Substitutions in a minibinder against the urease accessory protein UreE

The starting design is a 65-residue minibinder that lays its first helix across a helix and neighboring loops of Acidianus urease accessory protein UreE, with its second helix alongside. All structures here are modeled, so every effect on binding is a prediction rather than a measurement.

Target sequence: MRVTKKDNEEGRSVDGIIDVGWECLDSGKCRVKVMEEVLFIDVKDLRDGDIVIAEDGRRFRVRLKEEEVISLPIRDELSFTLGYIIGNFHSRVMIKERKVYAMAVPTLMERLSEFNAQKVKTKFMPNIELPIPYSVVLDFGQR

Starting binder: EEIFLTREDYPDFQGFYLGLKVYKEKGEDDEEVKEIIRDFLKNHPKVVEVLKQTPLWEEVEEILR

In silico complex, binder last:
Amino acid sequence: MRVTKKDNEEGRSVDGIIDVGWECLDSGKCRVKVMEEVLFIDVKDLRDGDIVIAEDGRRFRVRLKEEEVISLPIRDELSFTLGYIIGNFHSRVMIKERKVYAMAVPTLMERLSEFNAQKVKTKFMPNIELPIPYSVVLDFGQR
Amino acid sequence: EEIFLTREDYPDFQGFYLGLKVYKEKGEDDEEVKEIIRDFLKNHPKVVEVLKQTPLWEEVEEILR
């Protein structure tokens, strides 16, 4: 079952809730299993709380899952160094309310052990986009 | 006109960019951290060359004033 449209009118009733990971909202494309049914989402600019319409006319509310992530307080003298370490690992981050959140990858956890990192379960939506002058020069790795 | 980062330089650019964003989220000037940032830029001329080709360089200059 394909889901390709957002509902421009907010109705009070929906036929169900689709719990999605952050990657689904980031790309607008994902496959989700709901009550033994597989839904194929392909929606531009999909956000937490959006109502989407399936091909059969059913309305679903999209809900961002809570994920286990690393939460780190931003400390005075360590602020740049903290960001540098995380960014050097190519990790996606959410910066919010003087904290940095990143996915709980084991090697990153080890490097950040001295920064008072805490595992927390929260809605994680990366909100930092790297400005790339020309994307064509960064896309293939070593050649 | 085109700006190139090698595979070896890309992690340093990403690290710098995120480091800068985390520093700015703090919201307070910190001369010790600014010096760390200046030292980074001094030791990574390829990152500086790329930054100067983007609007980000003006932001860097403002932060380091």

The binder's Leu18 and Val22 sit against target Gly83, while its Phe16, Ile36, Ile37 and Phe40 surround target Phe80. Each mutant is built on and compared with the baseline, the best design so far. Substituted residues always belong to the binder, and the residues they touch to the target.

The first mutant combines Phe4Gln and Ile37Ser. Phe4, on the binder's strand, has no steady contact, while Ile37, in the second helix, rests on Phe80. The pair is expected to lower affinity sharply. Gln4 only grazes Ser135, and binder positions 37 and 40 both loosen from Phe80, suggesting that a small polar serine covers this ring poorly.

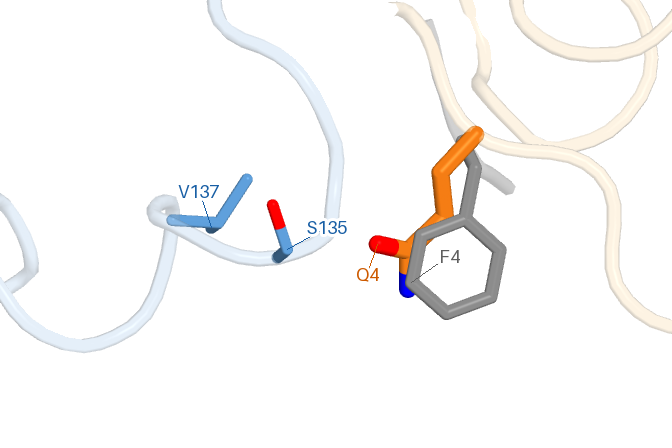
Phe4Gln near target Ser135 and Val137, with the old side chain gray, the new one orange and target residues blue. These views use one predicted model apiece and draw its polar contacts as dashes; a bond that most other predictions lack is treated as absent in the text.

Tyr10Leu, Asp12Asn and Gln14Leu alter the first helix, where Tyr10 brushes the target, Asp12 hydrogen-bonds to Tyr84 and Gln14 to His90. Together they may render the binder less potent in the model. Asn12 keeps its bond, but Leu14 can only lean on His90 and Pro131, so the missing hydrogen bond may contribute.

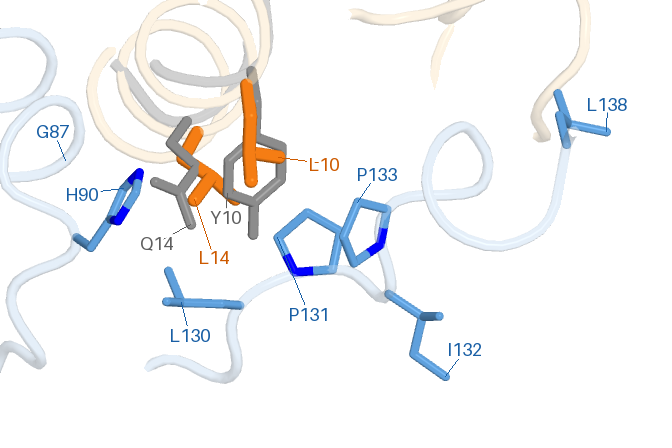
Gln14Leu and Tyr10Leu near target His90, Leu130 and Pro131.

Gln14Lys replaces the same His90 partner, while Lys26Ala shortens a side chain lying against Asp76. The double substitution boosts predicted affinity and becomes the baseline. Lys14 lies along Gly87 and Leu130, and Ala26 retains both the Asp76 contact and a backbone bond to Arg98. Lysine's long hydrocarbon stem may suit position 14, though either change could be responsible.

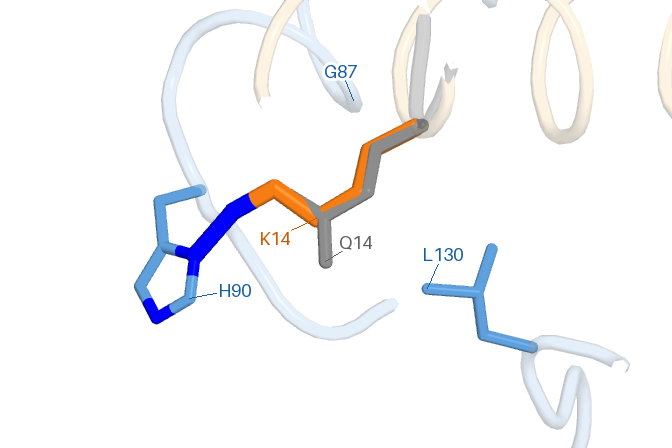
Gln14Lys near target Gly87, His90 and Leu130.

Next come Tyr10Leu and Leu18Gln. Tyr10 now touches Leu130 and Val137, and Leu18 covers Gly83, Ile86, Gly87, Val93 and Ile128. These substitutions are expected to lower affinity. Leu10 finds no steady partner, and Gln18's hydrogen bonds to the Gly83 and Ser91 backbones apparently fail to repay the lost packing.

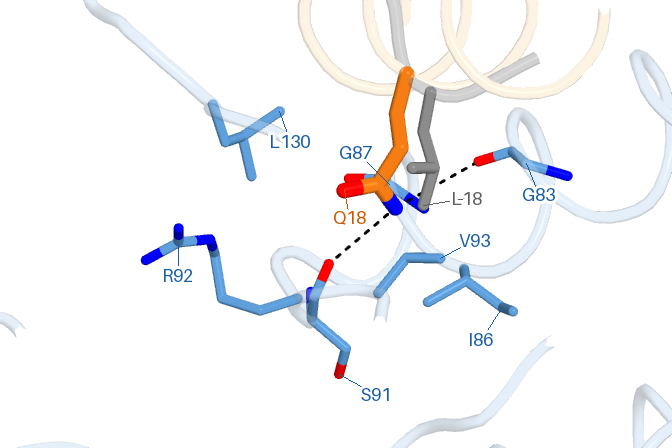
Leu18Gln near target Gly83, Ser91 and Val93.

Pro11Ser and Ile36Phe change a proline against Asn88 and an isoleucine now skimming Phe80. They may leave the binder about equally potent in the model. Ser11 keeps the backbone bond to Asn88, Phe36 meets Phe80, and binder Ile3 bonds to target Ser135. Contacts lost at target Asp76, Glu77 and Arg98 may offset these gains, and the baseline stands.

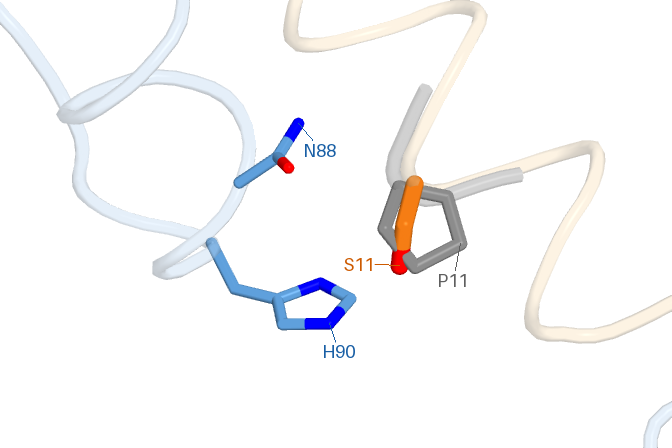
Pro11Ser near target Asn88 and His90.

Tyr10Leu, Pro11Ser and Leu18Gln now come together, replacing partners of Leu130, Asn88 and Val93, respectively. The combination spares predicted affinity but is not kept. Ser11 bonds to His90, Leu10 reaches His90 and Leu138, and the binder's strand pairs with the target. Only Pro11Ser distinguishes this from the earlier Tyr10Leu and Leu18Gln mutant, so serine appears to compensate.

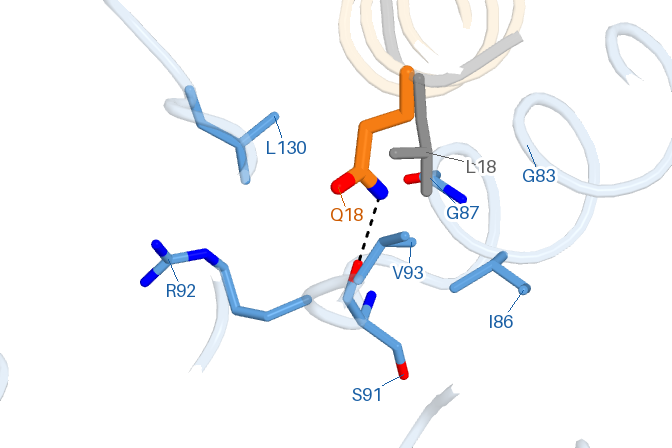
Leu18Gln near target Gly87, Ser91 and Leu130.

Phe13Tyr and Tyr23Ile change first-helix rings, one resting on Leu130, the other grazing Ser79 and Phe80. They are expected to lower affinity greatly. Yet Tyr13 adds a bond to the Pro131 backbone, and Ile23 sits against Ser79 and Phe80. Although binder Ala26 leaves target Asp76, the contacts do not explain so large a drop.

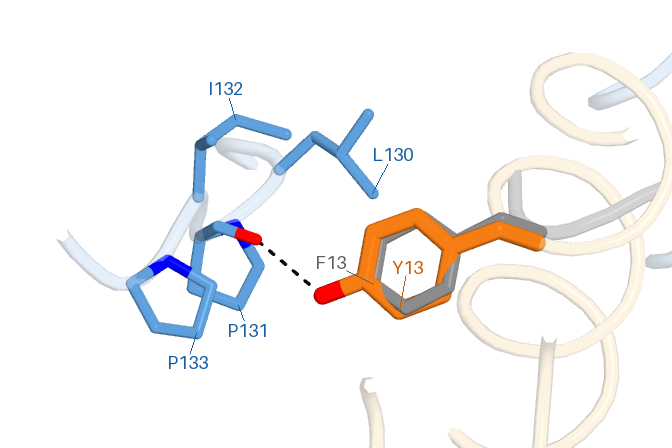
Phe13Tyr near target Leu130 and Pro131.

Phe4His, Pro11Ser and Leu20Val replace residues touching Leu138, Asn88 and, faintly, Phe80. The trio may render the binder more potent, by prediction, and becomes the baseline. His4 lies on Val137, Ser11 hydrogen-bonds to Asn88, and Val20 stays marginal. Binder Ile3 pairs backbone to backbone with target Ser135 and Val137. That may help, but the same pairing appears in unimproved mutants.

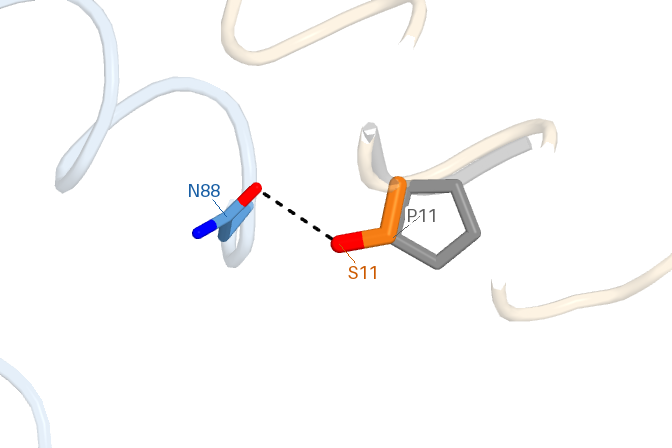
Pro11Ser beside target Asn88.

His4Tyr enlarges the ring on Val137, and Glu28Asp shortens a loop residue that bonds to Glu77 and Ser79 beside negatively charged Asp76. The pair spares predicted affinity, leaving the baseline unchanged. Tyr4 still touches Val137, and Asp28 touches Asp76 without either hydrogen bond, suggesting those bonds add little.

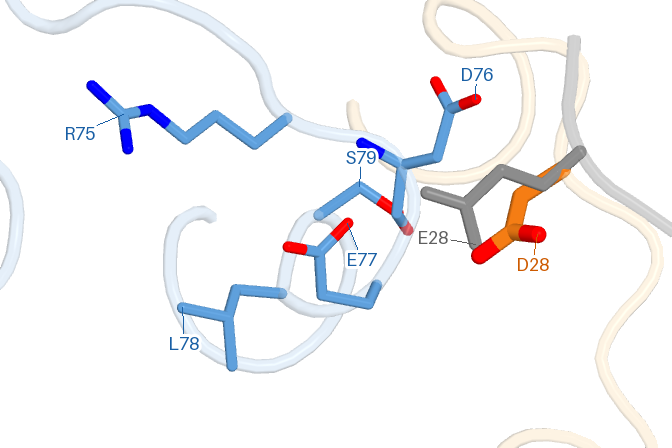
Glu28Asp near target Asp76, Glu77 and Ser79.

Leu18Tyr, over Gly83, Gly87, Val93 and Ile128, now accompanies Glu28Asp beside Asp76. These substitutions are expected to leave affinity intact and are not kept. Tyr18 covers the same four residues, probably because the glycines leave room, and Asp28 preserves the meeting of like charges.

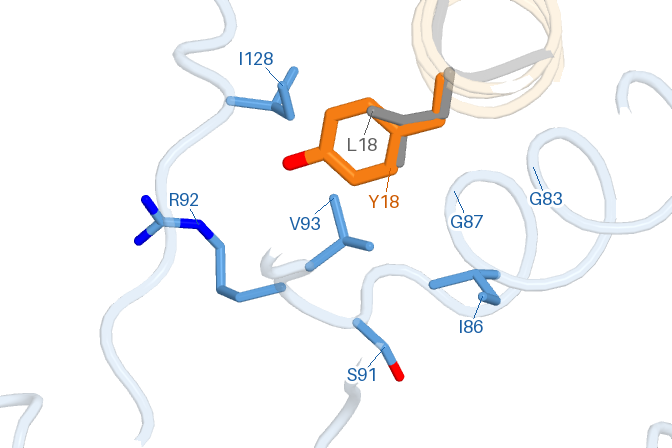
Leu18Tyr near target Gly83, Gly87, Val93 and Ile128.

Phe16Leu and Ile37Phe change two partners of Phe80, while Asp30Glu lengthens a loop residue brushing Glu77. They may render the modeled binder less potent. Leu16 and Phe37 still reach Phe80, but binder Tyr23 and Val33 lose it, hinting that shape matters here as well as hydrophobicity.

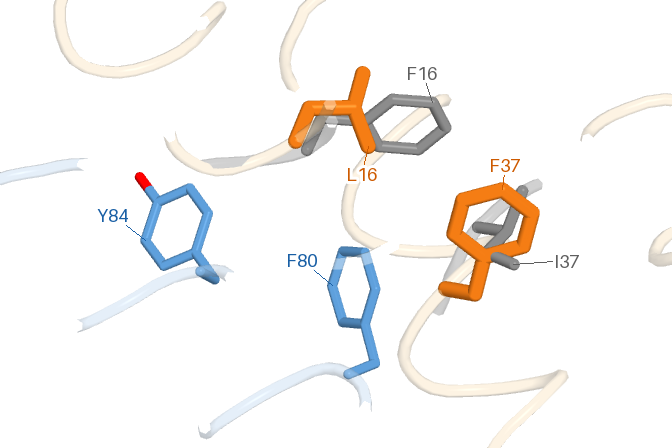
Phe16Leu and Ile37Phe near target Phe80 and Tyr84.

Leu18Met and Glu25Arg replace the leucine over the glycines and a first-helix glutamate against Ile74 and Ile95. The pair spares predicted affinity, and the baseline stays. Flexible Met18 keeps leucine's contacts, while Arg25 touches Ile95 and Ile128 and bonds to the Asn127 backbone, apparently an even trade.

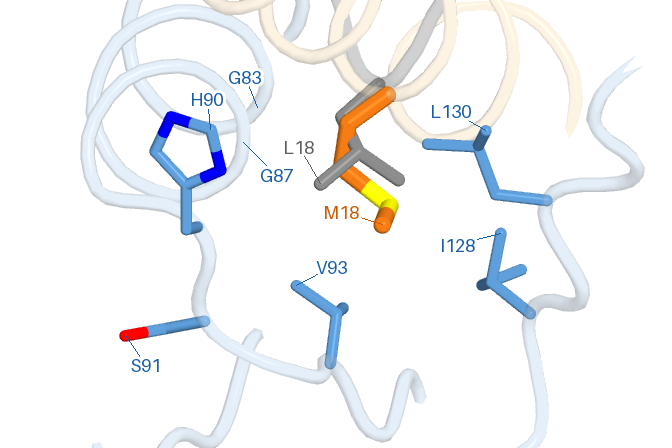
Leu18Met near target Gly83, Gly87 and Val93.

Asp12Met replaces the hydrogen-bond partner of Tyr84, and Val50Trp enlarges a third-helix residue on Pro133 and Val136. They are expected to lower affinity. Trp50 adds Ile132, Leu138 and a bond to the Pro131 backbone, but Met12 merely grazes Tyr84, and binder Ser11 loses its Asn88 bond. The polar losses may outweigh the added packing.

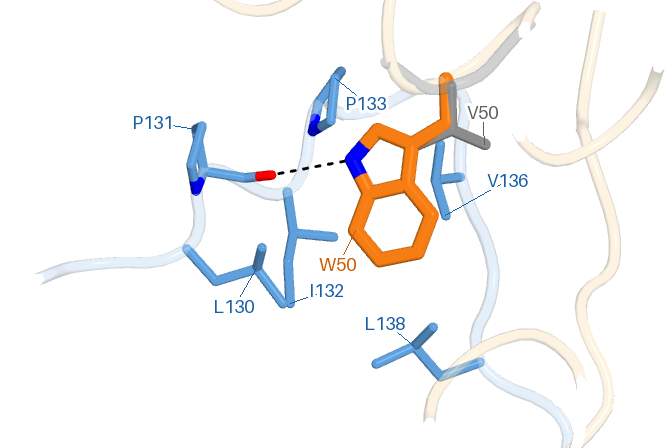
Val50Trp near target Pro131, Pro133 and Val136.

Glu1Gln changes the binder's tip, which skims Ser135, and Tyr23Ile removes a ring now resting on Phe80. They may render the binder less potent in the model. Ile23 holds Phe80, but binder Val33 and Ile37 lose it. Both mutants containing Tyr23Ile fall behind, which casts suspicion on it without isolating it.

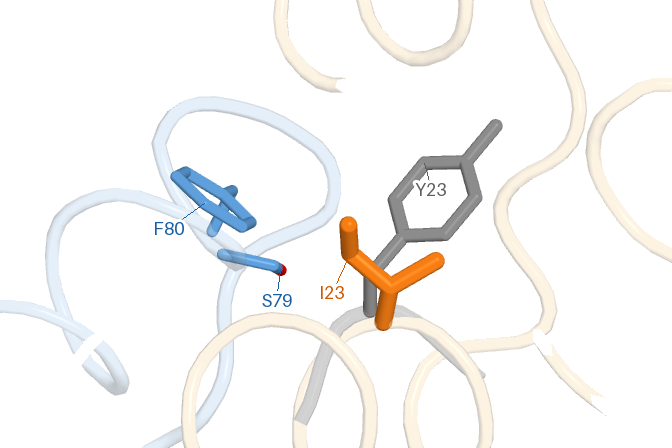
Tyr23Ile near target Ser79 and Phe80.

Gly19Leu and Val22Phe add bulk to the first helix. Gly19 lightly touches Ser79, Phe80, Gly83 and Tyr84, and Val22 nestles among Ile74, Ser79, Gly83 and Val100. The pair severely compromises predicted affinity. Leu19 meets Phe80 and Phe22 reaches further, but binder Phe16 loses Phe80 and binder Leu18 loses Gly87. The bulk probably disturbs a close fit between helices.

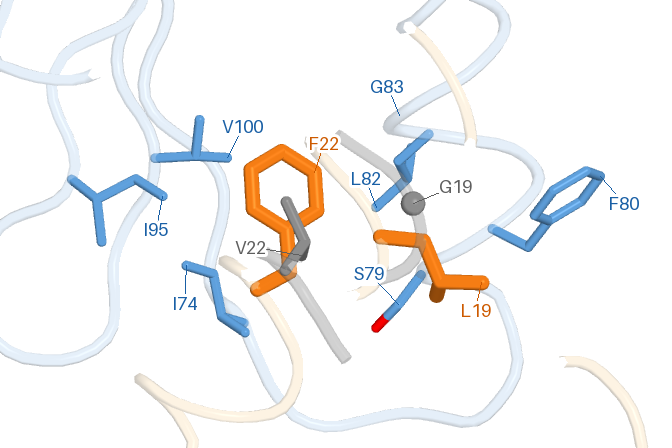
Val22Phe and Gly19Leu near target Ile74, Phe80 and Gly83.

Gly19His, Ile37Met and Gln53Tyr alter that same glycine, a partner of Phe80, and a third-helix residue bonded to Ser135. They are expected to lower affinity steeply. The binder cannot be placed reliably, so its new contacts are unknown. Crowding at position 19 would fit both mutants there, but remains an inference.

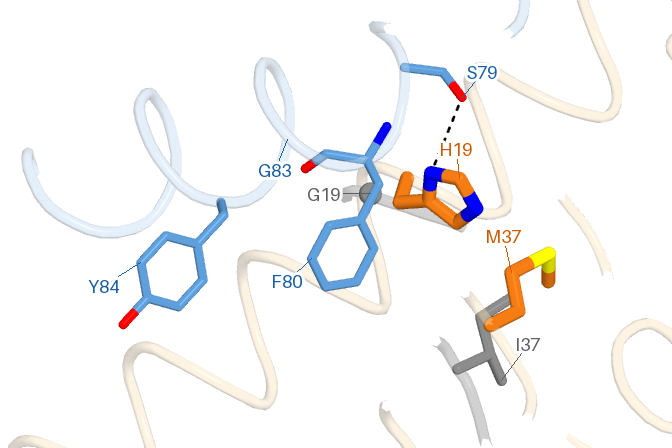
Gly19His and Ile37Met with target Ser79, Phe80, Gly83 and Tyr84.

Phe13Tyr, at the ring on Leu130, is paired with Glu28Val, at the acid beside Asp76. They may render the binder more potent, by prediction, and become the baseline. Tyr13 bonds to the Pro131 backbone, Val28 touches Asp76 without repulsion, and binder Glu25 regains its bond to target Arg98. Charge relief is plausible, since Glu28Asp mutants bring no gain and Phe13Tyr also occurs in a much poorer mutant, but neither substitution is tested alone.

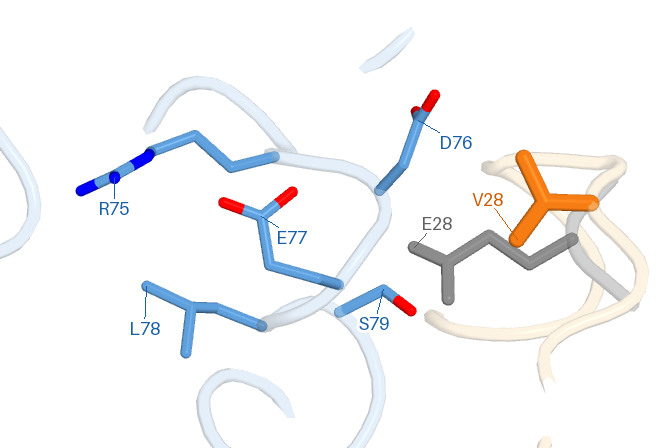
Glu28Val near target Asp76, Glu77 and Ser79.

Leu18Gln and Glu25Ala change the leucine over the glycines and the glutamate against Ile74, Ile95 and Arg98. The pair spares predicted affinity and is not kept. Gln18 trades Ile128 for a bond to the Ser91 backbone, and Ala25 retains only Ile95, suggesting that both positions are forgiving.

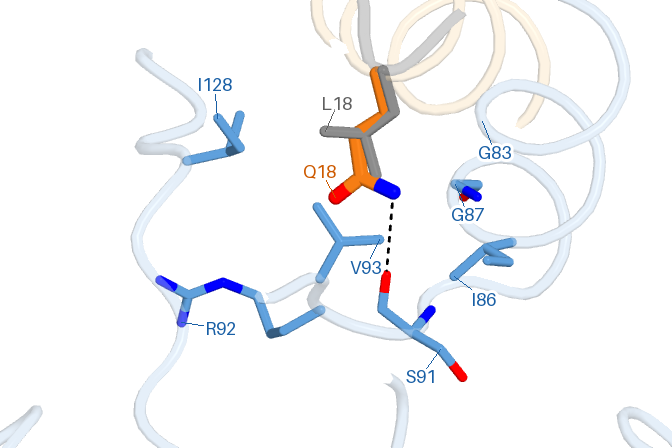
Leu18Gln near target Ser91, Val93 and Ile128.

The best design carries Phe4His, Pro11Ser, Phe13Tyr, Gln14Lys, Leu20Val, Lys26Ala and Glu28Val, and is predicted to bind far better than the start.

Final binder: EEIHLTREDYSDYKGFYLGVKVYKEAGVDDEEVKEIIRDFLKNHPKVVEVLKQTPLWEEVEEILR

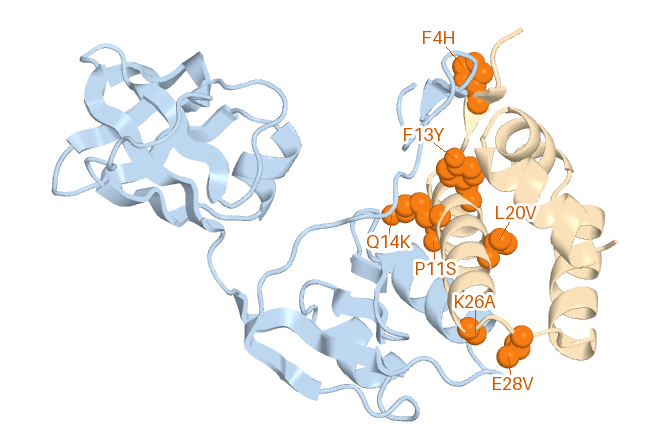
The final complex, with the target pale blue, the binder pale orange and side chains that differ from the start as orange spheres.

The predictions favor a first helix fitted closely to the target's helix, with tiny Gly19 and compact Val22, and a hydrophobic collar of binder Phe16, Tyr23, Val33, Ile36 and Ile37 around target Phe80. Around this core, they favor hydrogen-bonding side chains at binder positions 11, 12 and 13, facing target Asn88, Tyr84 and Pro131, along with lysine at 14 and an uncharged residue at 28 beside target Asp76. The binder's strand extends the interface by pairing with the target backbone from Ser135 to Asp139, while binder positions 18 and 25 accept varied chemistry.

Because the substitutions come in groups, individual warnings are tentative, but the predictions disfavor bulk at binder positions 19 and 22, isoleucine at 23, methionine at 12 combined with tryptophan at 50, and reshaping the collar around target Phe80.